# Shaping a minibinder against a 4-vinyl reductase domain protein

The starting design was a 63-residue minibinder that laid two helices and their connecting loop against a 4-vinyl reductase (4VR) domain-containing protein from Myxococcota. All structures and outcomes described here were computed, and none was measured in an experiment.

Target sequence: MFKKSKSEANEPLVKGVAFRSVLTVAEEILGAEEFSRILMSMPIEERHMLQYTIVNTGWYPTSLYRYLLKVLHEESSEGGDELIRKIGAASIRRDVNGVYRMIFKVFSPETVFSVAGRMFTSYYSHGRLEIASGAGEATATYKGCFGFDRLMWIELAGCGEELILAAGGKKPRMDIIRGGDGPDCTMRLRWE

Starting binder: DEEEINEEIKELKKELLKLLYEYFDLFKEVGNSDDDDDFLILDKIYQEMREVVKKIIYLKKLK

Folding the sequences together gives this model.
Amino acid sequence: MFKKSKSEANEPLVKGVAFRSVLTVAEEILGAEEFSRILMSMPIEERHMLQYTIVNTGWYPTSLYRYLLKVLHEESSEGGDELIRKIGAASIRRDVNGVYRMIFKVFSPETVFSVAGRMFTSYYSHGRLEIASGAGEATATYKGCFGFDRLMWIELAGCGEELILAAGGKKPRMDIIRGGDGPDCTMRLRWE
Amino acid sequence: DEEEINEEIKELKKELLKLLYEYFDLFKEVGNSDDDDDFLILDKIYQEMREVVKKIIYLKKLK
Repeated sequence: MFKKSKSEANEPLVKGVAFRSVLTVAEEILGAEEFSRILMSMPIEERHMLQYTIVNTGWYPTSLYRYLLKVLHEESSEGGDELIRKIGAASIRRDVNGVYRMIFKVFSPETVFSVAGRMFTSYYSHGRLEIASGAGEATATYKGCFGFDRLMWIELAGCGEELILAAGGKKPRMDIIRGGDGPDCTMRLRWE
Repeated sequence: DEEEINEEIKELKKELLKLLYEYFDLFKEVGNSDDDDDFLILDKIYQEMREVVKKIIYLKKLK
């Protein structure tokens, strides 16, 4: 590894609230026993960061976030991509800061999409999101999201589906149609 | 009258968007700081947003 060089100073970062949301909803979905087993399977340094160091407003390495999703994906008994997608949706439903509920009580899906780009940059240090929408359909274009991997995109797809449900859409489906394994991704959202 | 209520709701939605952008901008910038002033400002903006939402919901019930 592990050159603590100047190049590491520019590492992509994720807001602490994203980590804490994942940890909370993963425990709810998996149950305390399985969740504890998975945490205890981690090296001590990573486990200590996740359990004790991260605070909601802080910025932390995207590499640690990727590791968290990877372990949940690989070590859970029901696991796989579906678990990661469920975690994304549940994180929005949990609404740790309470901001999403206020937005959804008042705004149309179109207005929610118009603020989504600003919301994205408040949680991820690198990248941008633009949404082009129409009736029952939208295209989300993510660019320059350095540090992102396939599991992070699956989590975001789950987040997007839950946002549409909260905004009053029915039967949402968010599909990756381009990219989705690196810093760029295009998703198609459809709902009724 | 209903047109006045709709216009007031429209203005309140504009105010809510402004507060929402202020909230996200500050939340992004707070970082790993434990500055109590930043937390108090975030909470103040949050409470202002709550009050605006309450007003909008109330006005919608009057229609």

The binder's first helix made most of the contacts. Its K13, L16 and L17 gathered around target F107, L20 lay against target I103 and V115, and D25 formed a salt bridge with target R118. The end of that helix and the loop hydrogen-bonded to target K15, T57, W59 and Y60, while the second helix rested on target V99, M102 and V106. Every substitution below was made in the binder.

## 1. K13S and K60Y

The modeled complex suggested that K13S with K60Y left binding about the same as in the starting design. In the first helix, serine only grazed target F107, where the longer lysine had packed. Near the end of the second helix, tyrosine made no lasting contact in place of lysine's faint ones. Neither lysine seemed essential, and both were retained.

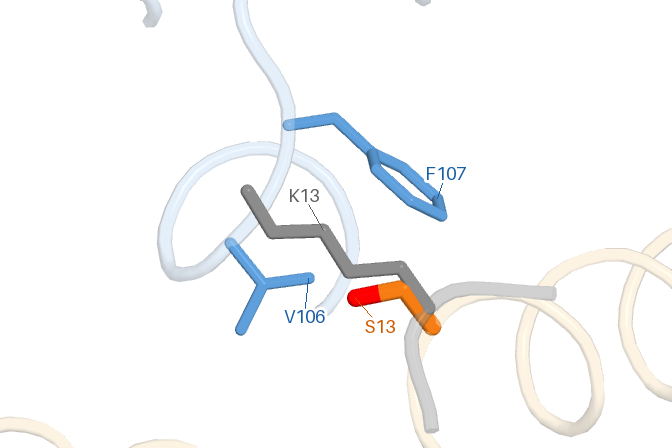
K13S beside target V106 and F107, with the old side chain in gray, the new one in orange and target residues in blue. Here and below, any dashes link polar atoms that lie close in one sampled model; the text counts only contacts that most of the models share.

## 2. L20V, K28R, V30M and N32A

Together, L20V, K28R, V30M and N32A were predicted to make a better binder than the starting design. Valine kept position 20 hydrophobic, holding target I103 and trading V115 for V99. At the end of the first helix, R28 kept the backbone hydrogen bond to target W59 and added bonds to K15 and the backbone of T121, plausibly helped by arginine's several hydrogen-bond donors.

In the loop, M30 stayed on target T57 and gained a backbone hydrogen bond to K15, while A32 gave up asparagine's bonds to target W59 and Y60. No single substitution could be credited, and all four were carried forward.

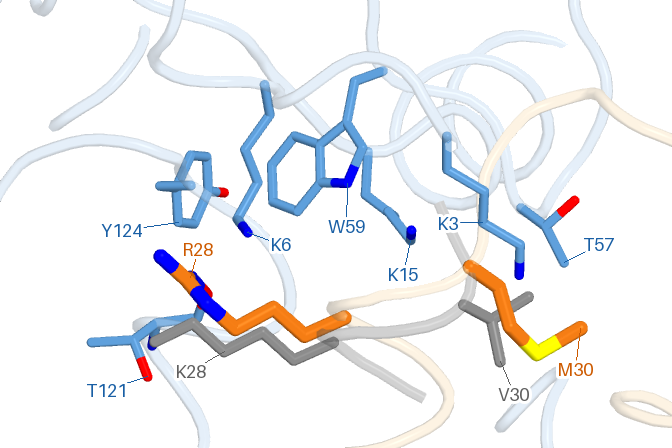
K28R and V30M with target K15, T57, W59 and T121.

## 3. S33G

In the model, the S33G variant bound about as tightly as the best design so far. This loop serine had no stable contact with the target, and glycine merely brushed target M1. There was apparently little to lose by removing the side chain, and S33 stayed.

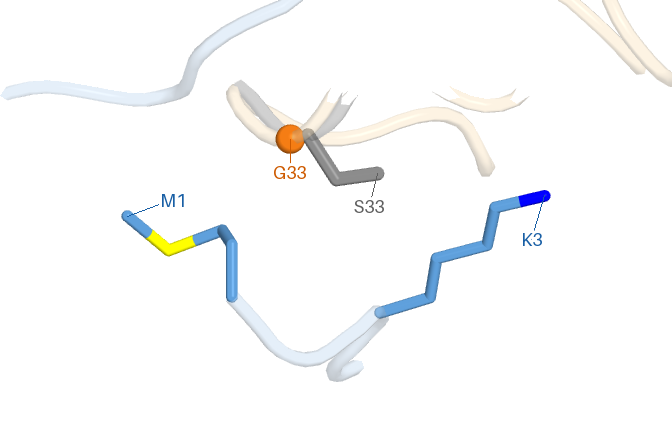
S33G with target M1 and K3.

## 4. M30Q, A32D, F39W and R50F

The predicted affinity of the variant carrying M30Q, A32D, F39W and R50F came out behind the best design so far. In the loop, Q30 added a backbone hydrogen bond to target W59, and D32 only skimmed G58. In the second helix, W39 extended from target T57 to N56, and F50 lay on M102 as arginine had.

Elsewhere, binder V20 lost target V99, and binder R28 lost its bond to target K15. Those losses may have mattered, but the contacts did not single out a cause. The set was dropped.

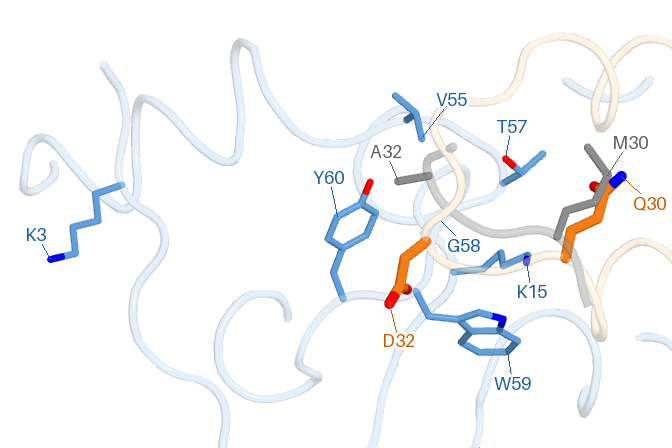
M30Q and A32D with target K15, T57, G58 and W59.

## 5. M49E

M49E was expected to leave the binder better able to bind the target. Methionine in the second helix had packed against target V99 and M102. Glutamate instead hydrogen-bonded to target Y100 and lay against Y100 and I103. A carboxylate is a good partner for a tyrosine hydroxyl, and the carbons behind it can still pack.

The binder also shifted, bringing its L16 onto target I103, L17 onto T111 and V20 onto Y100, although some earlier contacts disappeared. The gain probably reflected this reseating as well as the new bond. M49E was kept.

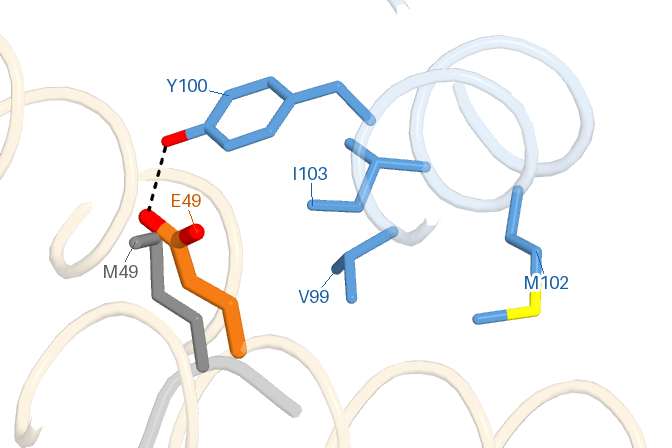
M49E with target V99, Y100, M102 and I103.

## 6. Y21R

The modeled complex suggested that Y21R loosened binding relative to the best design so far. Tyrosine in the first helix had hydrogen-bonded to target S114 and packed on V115 and R118. Arginine kept only the R118 contact and put two positive charges close together. Lost packing and repulsion were both plausible costs, and Y21 stayed.

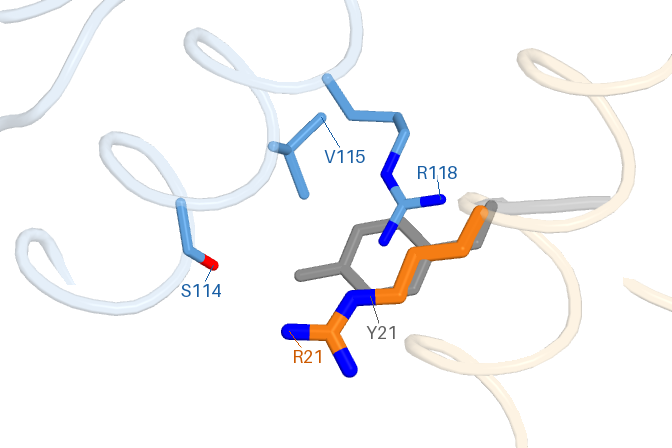
Y21R with target S114, V115 and R118.

## 7. V20D

V20D was predicted to make a far poorer binder than the best design so far. Valine had sat among target Y100, I103 and V115, whereas aspartate touched only I103. The neighboring binder residues Y21 and Y23 also lost packing. A charge gives up favorable interactions with water when it enters a hydrophobic patch, which likely explained why this site accepted leucine and valine but not aspartate. V20 was retained.

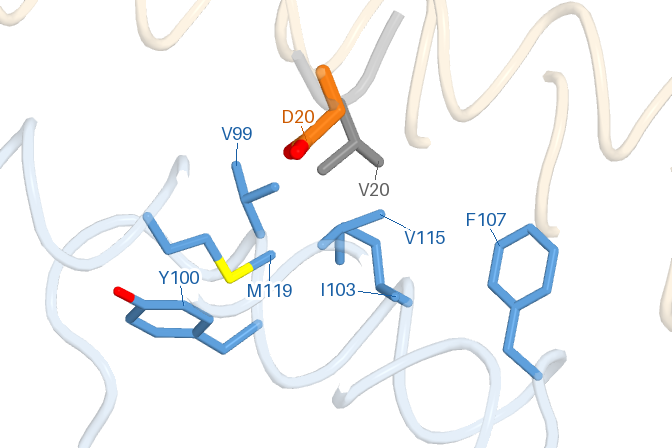
V20D among target Y100, I103, F107 and V115.

## 8. L16I

The L16I complex was computed to bind less tightly than the best design so far. Leucine in the first helix had spanned target I103 and F107, but isoleucine reached only F107. Binder V20 and Y23 each lost a contact too. Isoleucine is the same size as leucine but branches closer to the backbone, so shape seemed to matter here. L16 stayed.

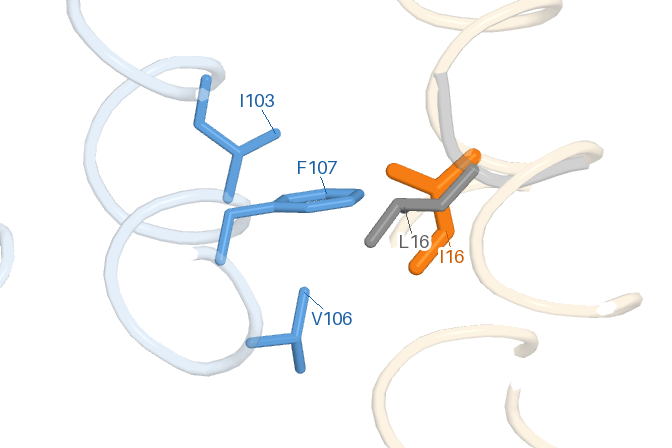
L16I with target I103, V106 and F107.

## 9. Y21E, F24M, D25Y and E49R

With Y21E, F24M, D25Y and E49R, predicted affinity fell behind the best design so far. E21 formed a salt bridge with target R118 but lost S114 and V115, while Y25 gave up aspartate's salt bridge and found no steady partner. M24 kept target M119 and S122 but exchanged Y100 for N97, V99 and Y123. R49 also left Y100, bonding to the target backbone at N97 and G98.

The binder shifted, and its V20 lost target Y100 and I103. Leaving that patch may have outweighed the new bonds, though no one substitution could be blamed. None was kept.

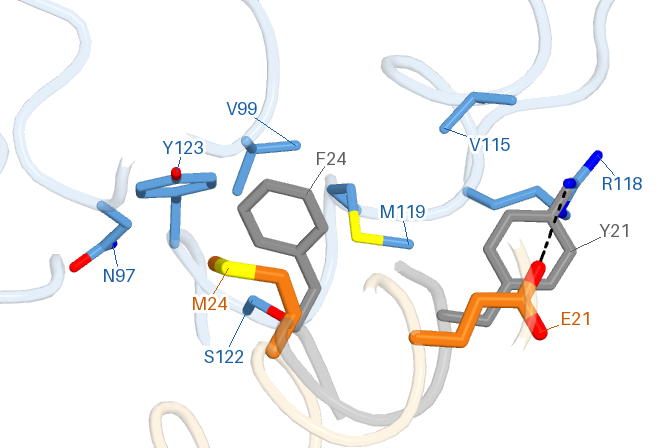
F24M and Y21E with target V99, V115, R118, M119 and S122.

## 10. K13V, Y21E, R28H and D34Y

K13V, Y21E, R28H and D34Y together were expected to leave the binder much less able to bind. V13 packed on target F107 but lost lysine's hydrogen bond to the V106 backbone. E21 touched only target R118, this time without a salt bridge, and Y34 in the loop scarcely met target T57.

The shorter H28 kept bonds to target W59 and T121 and gained one to K6, but lost those arginine had made to K15, Y124 and S125. Thinning this network probably contributed, although its effect was not isolated. The set was discarded.

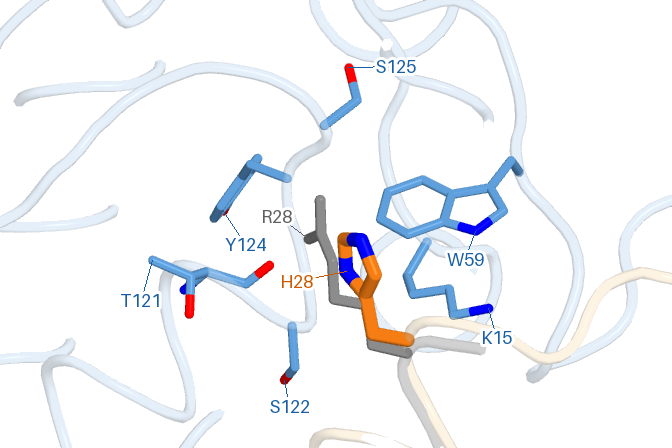
R28H with target K15, W59, T121, Y124 and S125.

## 11. L17H and F27I

The model suggested that L17H with F27I barely changed binding. H17 preserved leucine's packing on target F107 and T111 and added a hydrogen bond to S114, so this position could evidently hold a polar side chain. I27 kept the backbone bond to target K15 but exchanged packing on target K15, V17 and T57 for S122. The effects may have been small or may have canceled, and neither substitution was adopted.

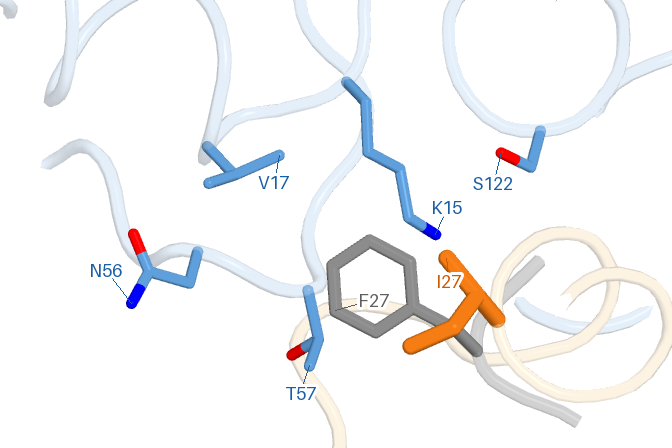
F27I with target K15, V17, T57 and S122.

## 12. L17Q and R50Y

L17Q with R50Y was predicted to make a better binder than the best design so far. Q17 packed on target F107 and T111 just as leucine had. In the second helix, Y50 covered both target V99 and M102, where arginine had by then touched only V99. Binder V20 also gained target F107.

Broader hydrophobic coverage was a plausible reason, but the substitutions were not tried separately, and another aromatic residue, F50, had been part of a poorer candidate. Both substitutions were carried forward.

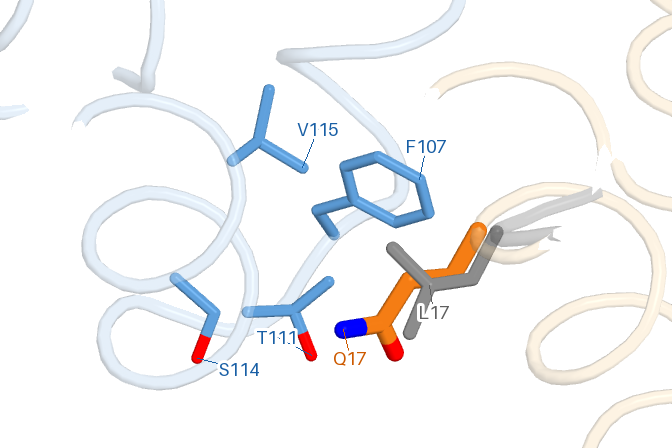
L17Q with target F107, T111, S114 and V115.

## 13. Y21L, D38H, E49Q and V53N

The complex carrying Y21L, D38H, E49Q and V53N was modeled as binding less tightly than the best design so far. L21 held target V115 and R118 but lost S114, and position 38 had no steady contact before or after. Q49 kept the hydrogen bond to target Y100 but lost I103. N53 put a polar amide against target M102 and I103 and lost V106. These small packing losses may have added up, and the set was dropped.

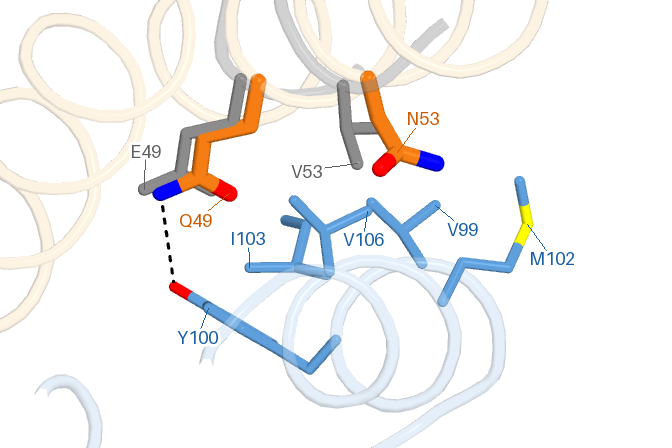
V53N and E49Q with target Y100, M102, I103 and V106.

## 14. S33G

Tried on the updated design, S33G came out about even in predicted affinity. Neither serine nor glycine made a lasting contact with the target, again suggesting that this loop position contributed little. S33 stayed.

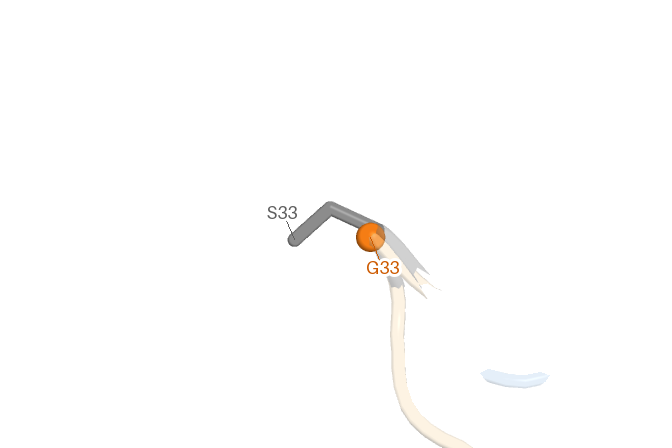
S33G, with no target residue close enough to be drawn.

## 15. L16V and F24E

L16V with F24E was expected to leave the binder far less able to bind. Like isoleucine before it, V16 kept target F107 but lost I103. E24 gained a hydrogen bond to target Y100 and a salt bridge with R118, but gave up phenylalanine's packing on M119 and S122. Binder Q17 and V20 also lost target F107. The new polar bonds apparently could not repay the lost packing, and neither substitution was kept.

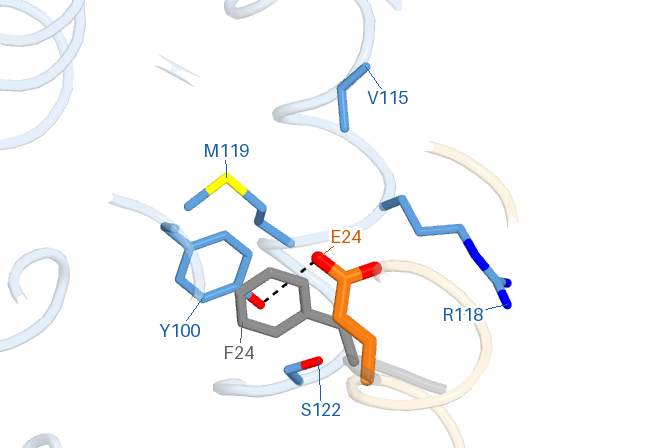
F24E with target Y100, R118, M119 and S122.

## What this target wants from a binder

The best design overall was candidate 12, carrying L17Q, L20V, K28R, V30M, N32A, M49E and R50Y. It was predicted to bind far better than the starting design, and its interface was modeled with confidence.

Final binder: DEEEINEEIKELKKELQKLVYEYFDLFREMGASDDDDDFLILDKIYQEEYEVVKKIIYLKKLK

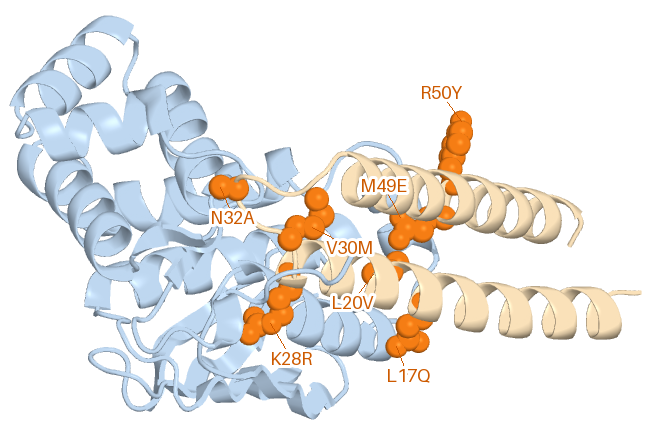
The final complex, with the target in pale blue, the binder in pale orange and the side chains that differ from the start as orange spheres.

The predictions favored a hydrophobic face on the first helix, with L16 spanning target I103 and F107, V20 among target Y100, I103, F107 and V115, and F24 on target Y100, M119 and S122. Beside it, binder Y21 lay across target S114, V115 and R118, and binder D25 paired with R118. At the helix's end, the long R28 side chain reached the target backbone around T121 to S125, while binder F27 and M30 held target K15 and T57.

On the second helix, the models favored glutamate at 49 to bond with target Y100, the one improvement traced to a single substitution. Binder Y50 and V53 covered the nonpolar surface around target M102, though the evidence for them came from combined changes. Binder position 17 accepted polar residues that still packed, and position 33 seemed to matter little.

The predictions argued most directly against aspartate at binder position 20, branching near the backbone at 16, and a positive charge at 21 beside target R118. Less certainly, they disfavored replacing F24, shortening R28 or making position 53 polar. A new salt bridge never rescued a candidate that had lost hydrophobic packing.